# Designing a minibinder for an Asticcacaulis DUF4142 domain-containing protein

Target sequence: MTFKHLMLAGGMLGLMAIARNVTRKGAGLTQKITPENLAGELRIIGNFQKRVGALAAEKSQREAVRGFARRMMDDHARLSQRLETIAINEGLWMPGVDLDGLRTSLADKLQRAPLSAFDALYLQTQDNAHNDAIALLEGFVAASEAGALKDFAEDALNQLIDHQSHIRDLMTTQPEDALAF

Starting binder: MAGITEEQFRAYVRAKGGDPEDDRSYPKFDRDLEEAYDNGELTPQELAAALVSIDELYEEAQERRARQ

The two are predicted to dock like this:
Amino acid sequence: MTFKHLMLAGGMLGLMAIARNVTRKGAGLTQKITPENLAGELRIIGNFQKRVGALAAEKSQREAVRGFARRMMDDHARLSQRLETIAINEGLWMPGVDLDGLRTSLADKLQRAPLSAFDALYLQTQDNAHNDAIALLEGFVAASEAGALKDFAEDALNQLIDHQSHIRDLMTTQPEDALAF
Amino acid sequence: MAGITEEQFRAYVRAKGGDPEDDRSYPKFDRDLEEAYDNGELTPQELAAALVSIDELYEEAQERRARQ
């Protein structure tokens, strides 16, 4: 059995893997999302966007992708600044680590990716990251009390939904045969 | 369809002689995927989806072992 048949069993060879159906962590299992958990996760997401945005701005051969990466760096930096102010005002603890293990692994893969696969990996990573962040924000907004953090989460949710629309447009405008010449 | 399912992941681990319940026995998925890509067996999109799903499956396996 070839590697491709083993890893993609079920006859799905050659299908485009544009959307990811990964289950959301923790939000549907056991616990409400606390303000500290939300703030900590969003801080790590902002750090991640800065890290992978810099990689994409340097390595992507498509201006549309480089422009998106710069947008992500700018938008997430502004969200992180607002979050820091709210966290200080409300006494929320946020983790001291820059990235968690998962995001470190993804950033390392992007750094090592062949240039021909870089955009696909970057956009897939971004789609999964935004899907997970949107789910987190939706869960928090639905369960949270009125206040500055809820108002922030609602605004962040709207921005990230727009980001994901942008990601998906970029994924559908990069066919393999257009690059085959 | 996207990525590698948990069923496919576990089947690959067994085929390589590992134990799906022990993340320390797992083969080097990233290298095998990258080699398949280099050999023309995967598109860039298929490689991307697989690499991302493998990271999540590894994290889940590590968390399961840590809870035991």

The structures and binding effects described here may be plausible, but all are computed and none is measured.

## 1. A2->K + F29->V

What does A2->K + F29->V do, in the binder's opening loop and helix 2?

Result: The modelled interface is about as good as before, so the starting design remains the baseline. Binder A2 only grazes target A19 and R20, and lysine only grazes target L15. Neither side chain at binder position 29 makes steady contact. The binder shifts, and its E41 stops packing against target K4.

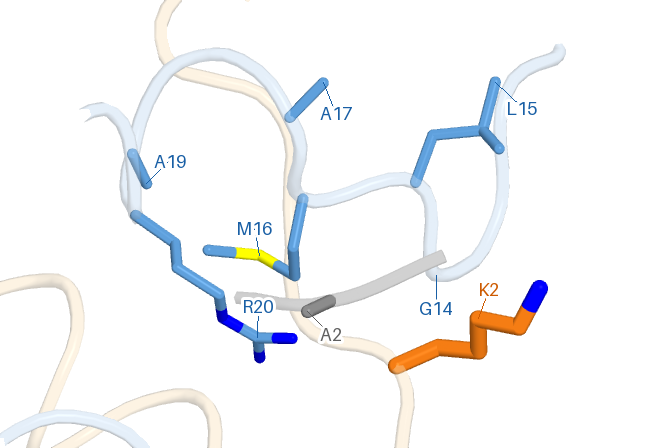
A2->K near target L15, A19 and R20, with the old side chain gray, the new one orange and target residues blue. Throughout, dashed lines are the polar contacts of just the one model drawn; a bond that most other predictions lack is treated as absent in the text.

## 2. Y37->F + Q45->E

How does the binder fare with Y37->F + Q45->E, in helices 2 and 3?

Result: The pair is predicted to be harmless, and the baseline stands. Phenylalanine keeps the tyrosine's packing against target P114 and A117 but lacks the hydroxyl that hydrogen bonds to target S116, suggesting that this bond is dispensable. Glutamate rests on target A120, just as glutamine does.

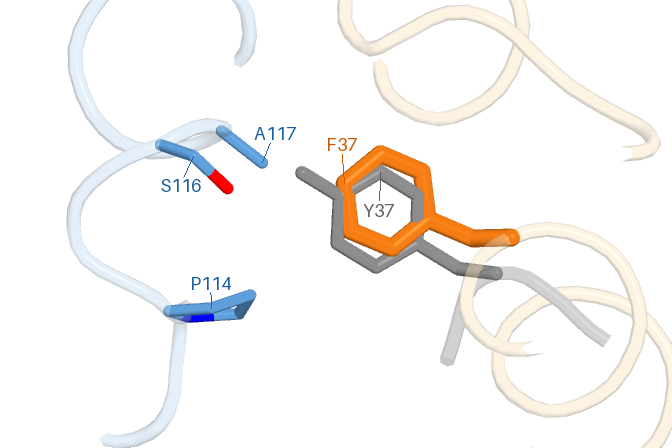
Y37->F beside target P114, S116 and A117.

## 3. E46->D + A49->V

What follows from E46->D + A49->V, both in binder helix 3?

Result: The modelled interface holds level, and neither mutation is kept. Valine packs against target Q124, which alanine hardly reaches, while neither acid at binder position 46 has a steady partner. As the pose shifts, binder E60 gains a salt bridge to target R20 and binder Q8 leaves target M7, so gains and losses may cancel.

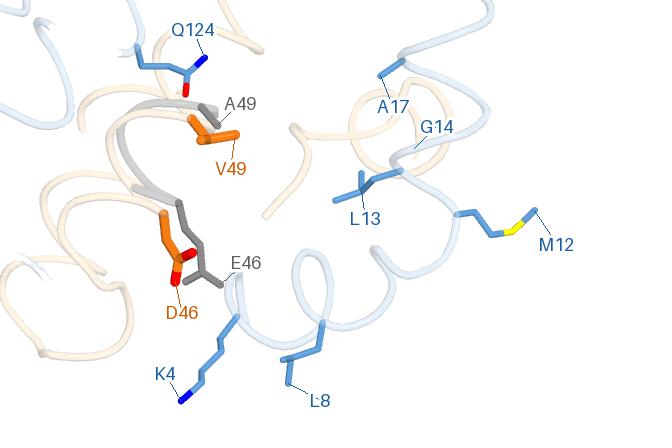
E46->D + A49->V, with target K4, M12 and Q124 among the residues drawn.

## 4. Y37->F + E41->D

What about Y37->F + E41->D, in binder helix 2 and the loop after it?

Result: This mutant is predicted to be harmless, leaving the baseline unchanged. The ring again stays on target P114 and A117 without the bond to target S116. The shorter aspartate still packs against target K4, though the backbone hydrogen bond to it disappears. In the shifted pose, binder Q8 picks up target G10.

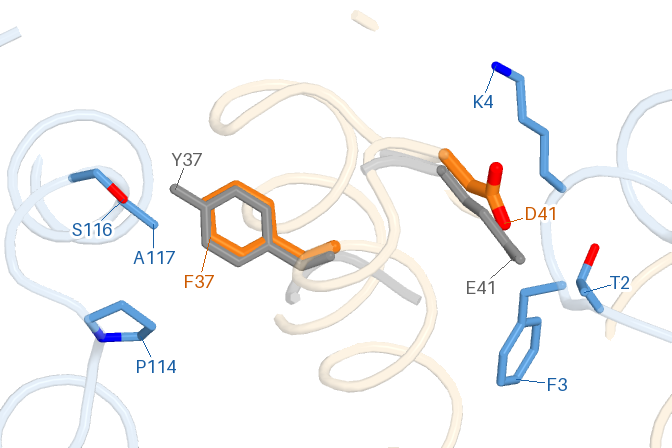
Y37->F + E41->D near target K4, P114, S116 and A117.

## 5. A49->V + L51->M

How does A49->V + L51->M, in binder helix 3, affect the complex?

Result: It is predicted to stabilize the complex, and this mutant becomes the baseline. Valine again packs against target Q124. Methionine keeps the leucine's packing and backbone hydrogen bond with target K109 but gives up target L121. The pose shifts, adding salt bridges from binder E34 to target R112 and from binder E60 to target R20. The benefit may come from this reseating, and neither mutation can take sole credit.

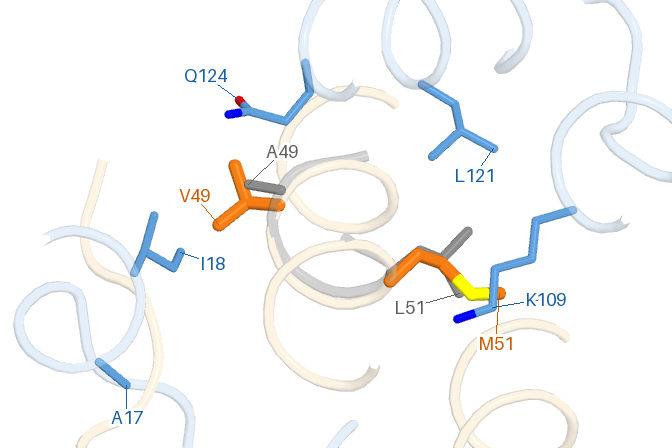
A49->V + L51->M beside target K109, L121 and Q124.

## 6. E46->D + A48->M

What happens to the new baseline with E46->D + A48->M, also in helix 3?

Result: The modelled interface deteriorates sharply, and the mutant is dropped. Binder A48 sits against target A120, L121 and Q124. Methionine instead meets target L106, K109 and L121, with the binder in a different pose. Aspartate merely brushes target M7 and M12. Since E46->D appears in mutant 3 without a net penalty, the likelier cause is that methionine does not fit the alanine's space.

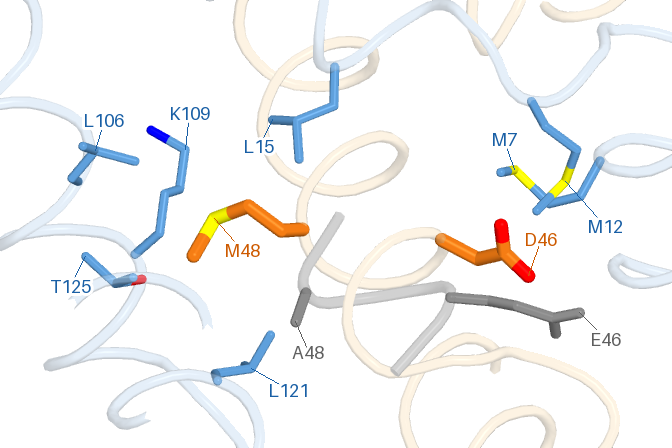
E46->D + A48->M with target M7, M12, L106, K109 and L121.

## 7. V49->A + E60->D

What is the effect of shortening two side chains in binder helix 3 with V49->A + E60->D?

Result: The pair is predicted to be harmful, so the baseline keeps V49 and E60. Alanine loses most of the contact with target Q124. Glutamate forms salt bridges with target R20 and R24, whereas aspartate reaches only R24. Binder D30 and E34 also lose their bridges to target R112. Either poorer packing or lost charge pairing could account for the decline.

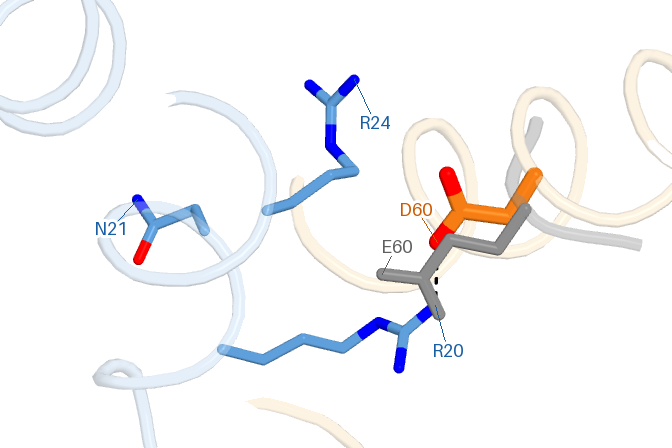
E60->D near target R20, N21 and R24.

## 8. P27->E + L47->F

Where does P27->E + L47->F, in binder helices 2 and 3, take the design?

Result: The modelled interface improves greatly, and both mutations enter the baseline. Phenylalanine packs against target A117, which leucine scarcely touches. Binder position 27 has no steady target contact either way, though replacing proline could change the local backbone.

The pose shifts: binder F29 now packs against target F3 and M7, and binder E41 hydrogen bonds to the backbone of target F3. These gains plausibly outweigh the contacts lost from binder D30, A48 and E60 to target R112, Q124 and R20, respectively. The separate contributions of the mutations remain unknown.

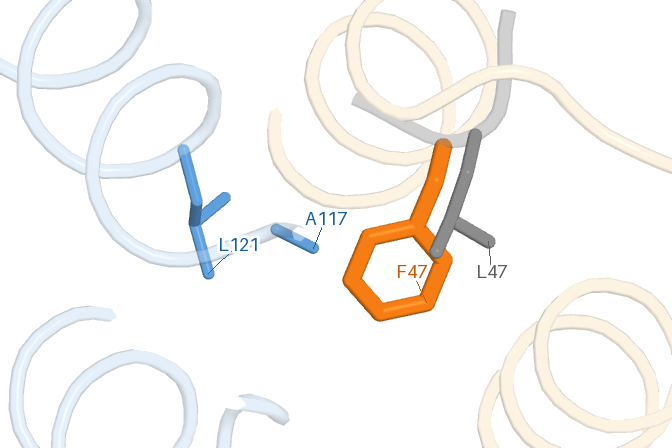
L47->F beside target A117 and L121.

## 9. E41->G + E56->F

What comes of E41->G + E56->F, in the binder's connecting loop and helix 3?

Result: The modelled interface is essentially level, so the baseline stays. Glycine gives up the glutamate's packing on target T2 and its hydrogen bonds to the backbone of target F3 and K4. Phenylalanine removes a negative charge near target D132 and packs against target L102, L106, N128 and D132. A gain there may offset the loop's loss, along with binder K16 and F29 leaving target L6 and M7.

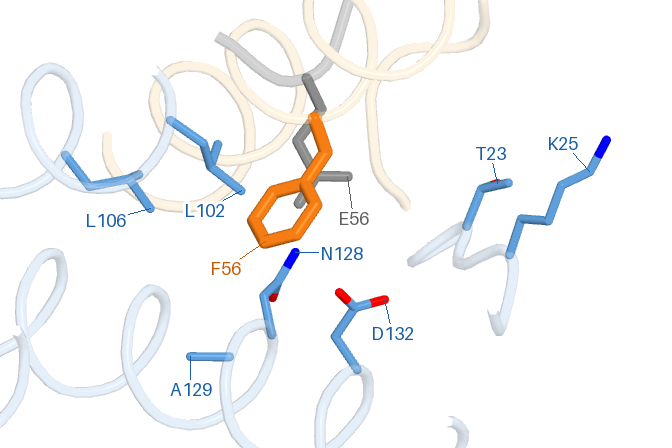
E56->F among target L102, L106, N128 and D132.

## 10. E41->D + E63->L

How does E41->D + E63->L, in the same loop and late in helix 3, compare with the baseline?

Result: It is predicted to be harmless and is not carried forward. Aspartate retains only the backbone hydrogen bond to target K4, and binder position 63 has no steady contact before or after. The glutamate's other contacts at binder position 41 therefore seem optional.

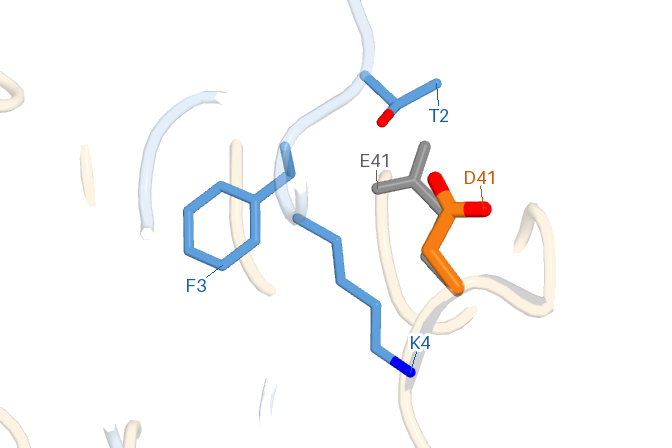
E41->D beside target T2, F3 and K4.

## 11. E34->K + E41->F

What happens when E34->K + E41->F replaces acids in binder helix 2 and the following loop?

Result: The pair is predicted to destabilize the complex severely and is discarded. Lysine cannot keep the glutamate's salt bridge to target R112 and may be repelled by that arginine. Phenylalanine makes no steady contact. The pose shifts, pulling binder Y12 off target F3 and L6. Because mutant 9 loses the contacts at binder position 41 without net harm, the charge reversal or the ring's bulk is the more likely cause.

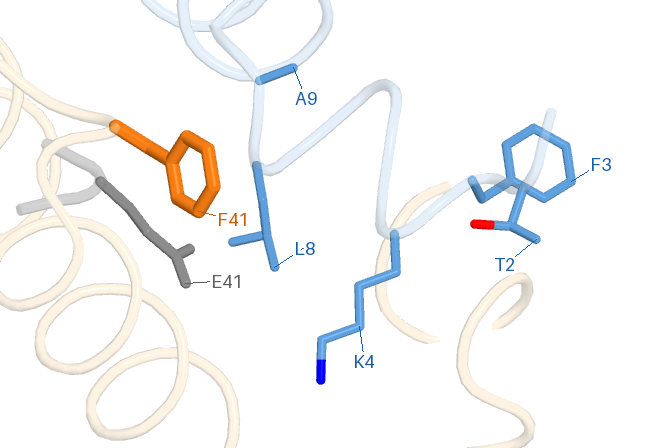
E41->F near target T2, F3 and K4.

## 12. T5->D + A48->Q

What does T5->D + A48->Q do, in the binder's opening loop and helix 3?

Result: This mutant is predicted to be very harmful, and the baseline is retained. No reliable binding arrangement emerges, so its contacts cannot be read. In the baseline, binder T5 has no steady partner, while binder A48 lies against target A120 and L121. A larger, polar glutamine probably suits that nonpolar spot poorly, though the aspartate may contribute.

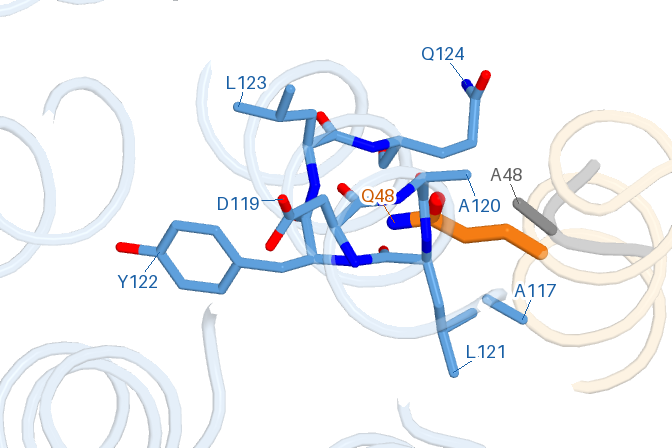
A48->Q laid onto the baseline's pose, near target A117, A120, L121 and Q124.

## 13. Y12->H + E41->S

How does the complex respond to Y12->H + E41->S, in binder helix 1 and the connecting loop?

Result: The modelled interface neither improves nor deteriorates appreciably, so the baseline holds. The smaller histidine ring keeps target F3 and L6 but loses target M7, and serine only skims target K4. In the shifted pose, binder Q8 packs against target L6 and hydrogen bonds to its backbone, which may compensate.

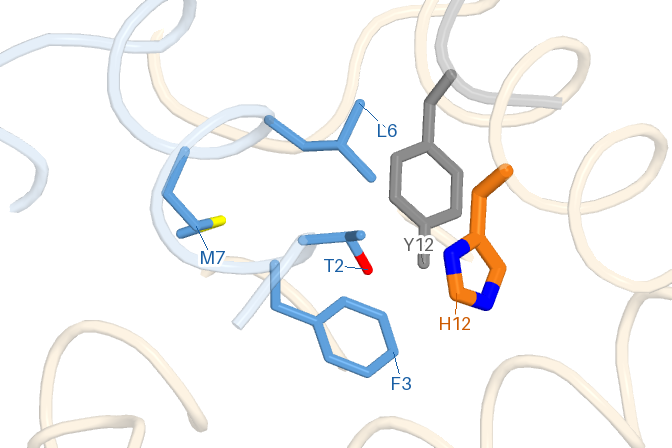
Y12->H beside target F3, L6 and M7.

## 14. A48->I + D55->S

What follows from A48->I + D55->S, two turns apart on binder helix 3?

Result: The modelled interface deteriorates heavily, and neither mutation is kept. Isoleucine leaves target A120 and packs against target L121, Q124, T125 and N128. Serine touches target L102 but loses the aspartate's hydrogen bond to target S105, packing on target L106 and salt bridge to target K109. Binder Y37 also slides off target P114 and S116. Those losses could matter, and the outcome again fits the idea that bulk at binder position 48 displaces the helix.

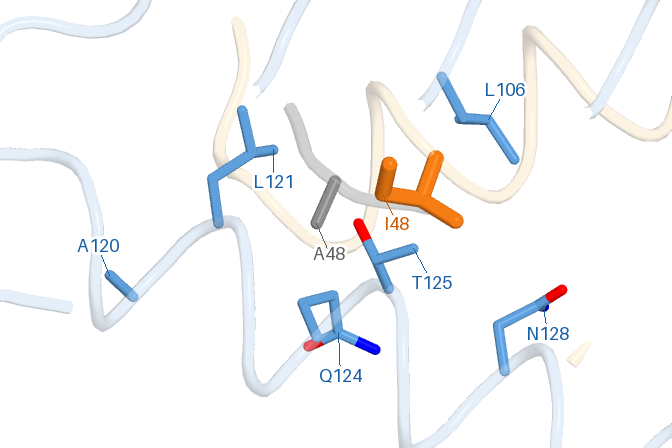
A48->I among target A120, L121, Q124, T125 and N128.

## 15. Q45->L + E56->M

What is the effect of making binder helix 3 less polar with Q45->L + E56->M?

Result: The change is predicted to be harmless, with no gain over the baseline. Leucine, like glutamine, hardly touches the surface around target A120. Methionine packs against target L102 and removes the like charge near target D132, which suggests that this repulsion costs little.

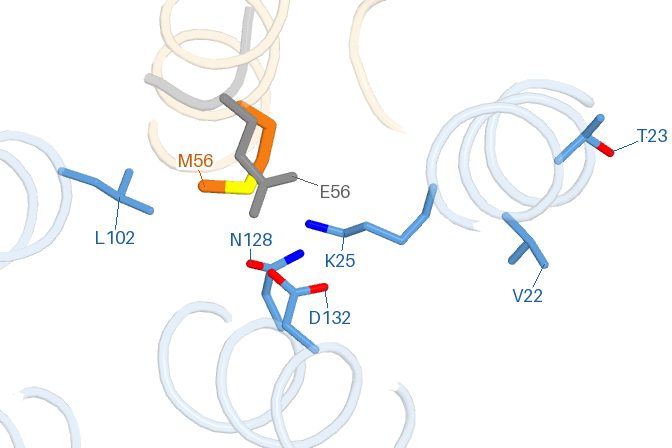
E56->M near target L102, N128 and D132.

## 16. E46->N + E56->Q

What happens when E46->N + E56->Q turns two acids of binder helix 3 into amides?

Result: The pair is predicted to destabilize the complex and is set aside. In this baseline, binder E46 forms a salt bridge with target K4, which neutral asparagine loses. Glutamine only brushes target N21 and N128. The pose shifts, and binder Y12, K16 and F29 lose packing around target L6 and M7. Other mutants shed the charge at binder position 56 without net harm, so the lost bridge is the stronger suspect.

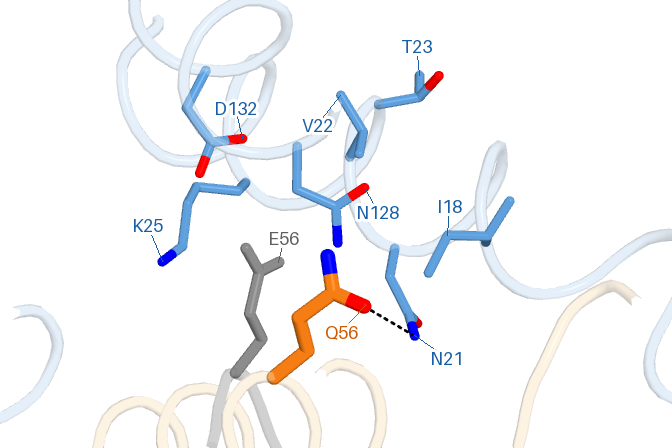
E56->Q near target N21, N128 and D132.

## 17. M51->L + E56->D

How does the binder fare with M51->L + E56->D, both in helix 3?

Result: The modelled interface stays about the same, as does the baseline. Leucine preserves the packing and backbone hydrogen bond with target K109 and regains target L121, while binder D55 stops packing against target K109. Aspartate barely reaches target N128. Methionine thus seems unnecessary at binder position 51 in this setting.

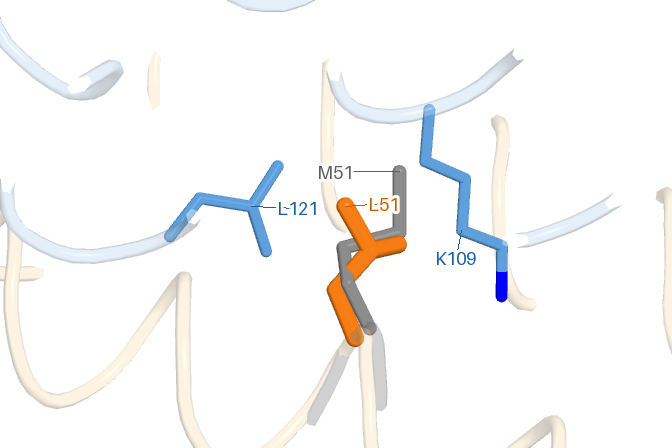
M51->L beside target K109 and L121.

## What this target wants from a binder

The best design overall is mutant 8, which carries P27->E + L47->F + A49->V + L51->M. Its modelled interface is confidently placed and far better than the starting one.

Final binder: MAGITEEQFRAYVRAKGGDPEDDRSYEKFDRDLEEAYDNGELTPQEFAVAMVSIDELYEEAQERRARQ

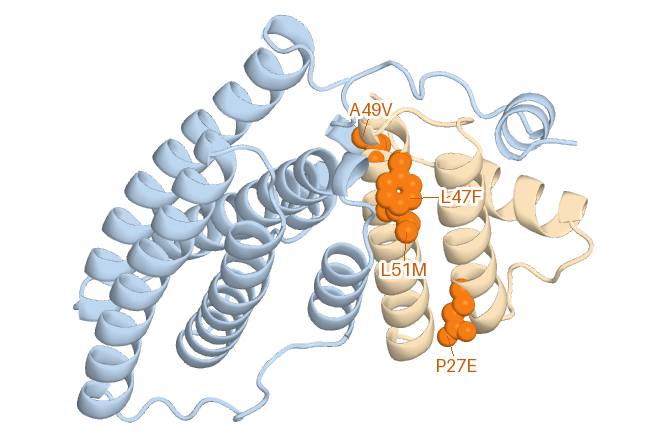
The whole final complex, with the target pale blue, the binder pale orange and the side chains that differ from the start as orange spheres.

The predictions favor close packing of binder helix 3 against the target's helical face: F47 on target A117, a small A48 on target A120 and L121, V49 on target Q124, and methionine or leucine at position 51 on target K109. They also favor covering target F3, L6 and M7, as binder Y12 and F29 do together, and a ring at binder position 37 over target P114 and A117.

Around this packing, the favored designs pair acids with the target's positive charges: binder D30 and D55 with target K109, binder E34 with target R112, and binder E46 with target K4. Binder position 41 tolerates small or acidic residues, and position 56 accepts varied side chains.

Above all, the predictions argue against enlarging binder A48, since every mutant that does so fares far worse. They also discourage removing or reversing the charge at binder E34, E46 or D55. Because the mutations come in pairs, each of these single-position preferences is an inference.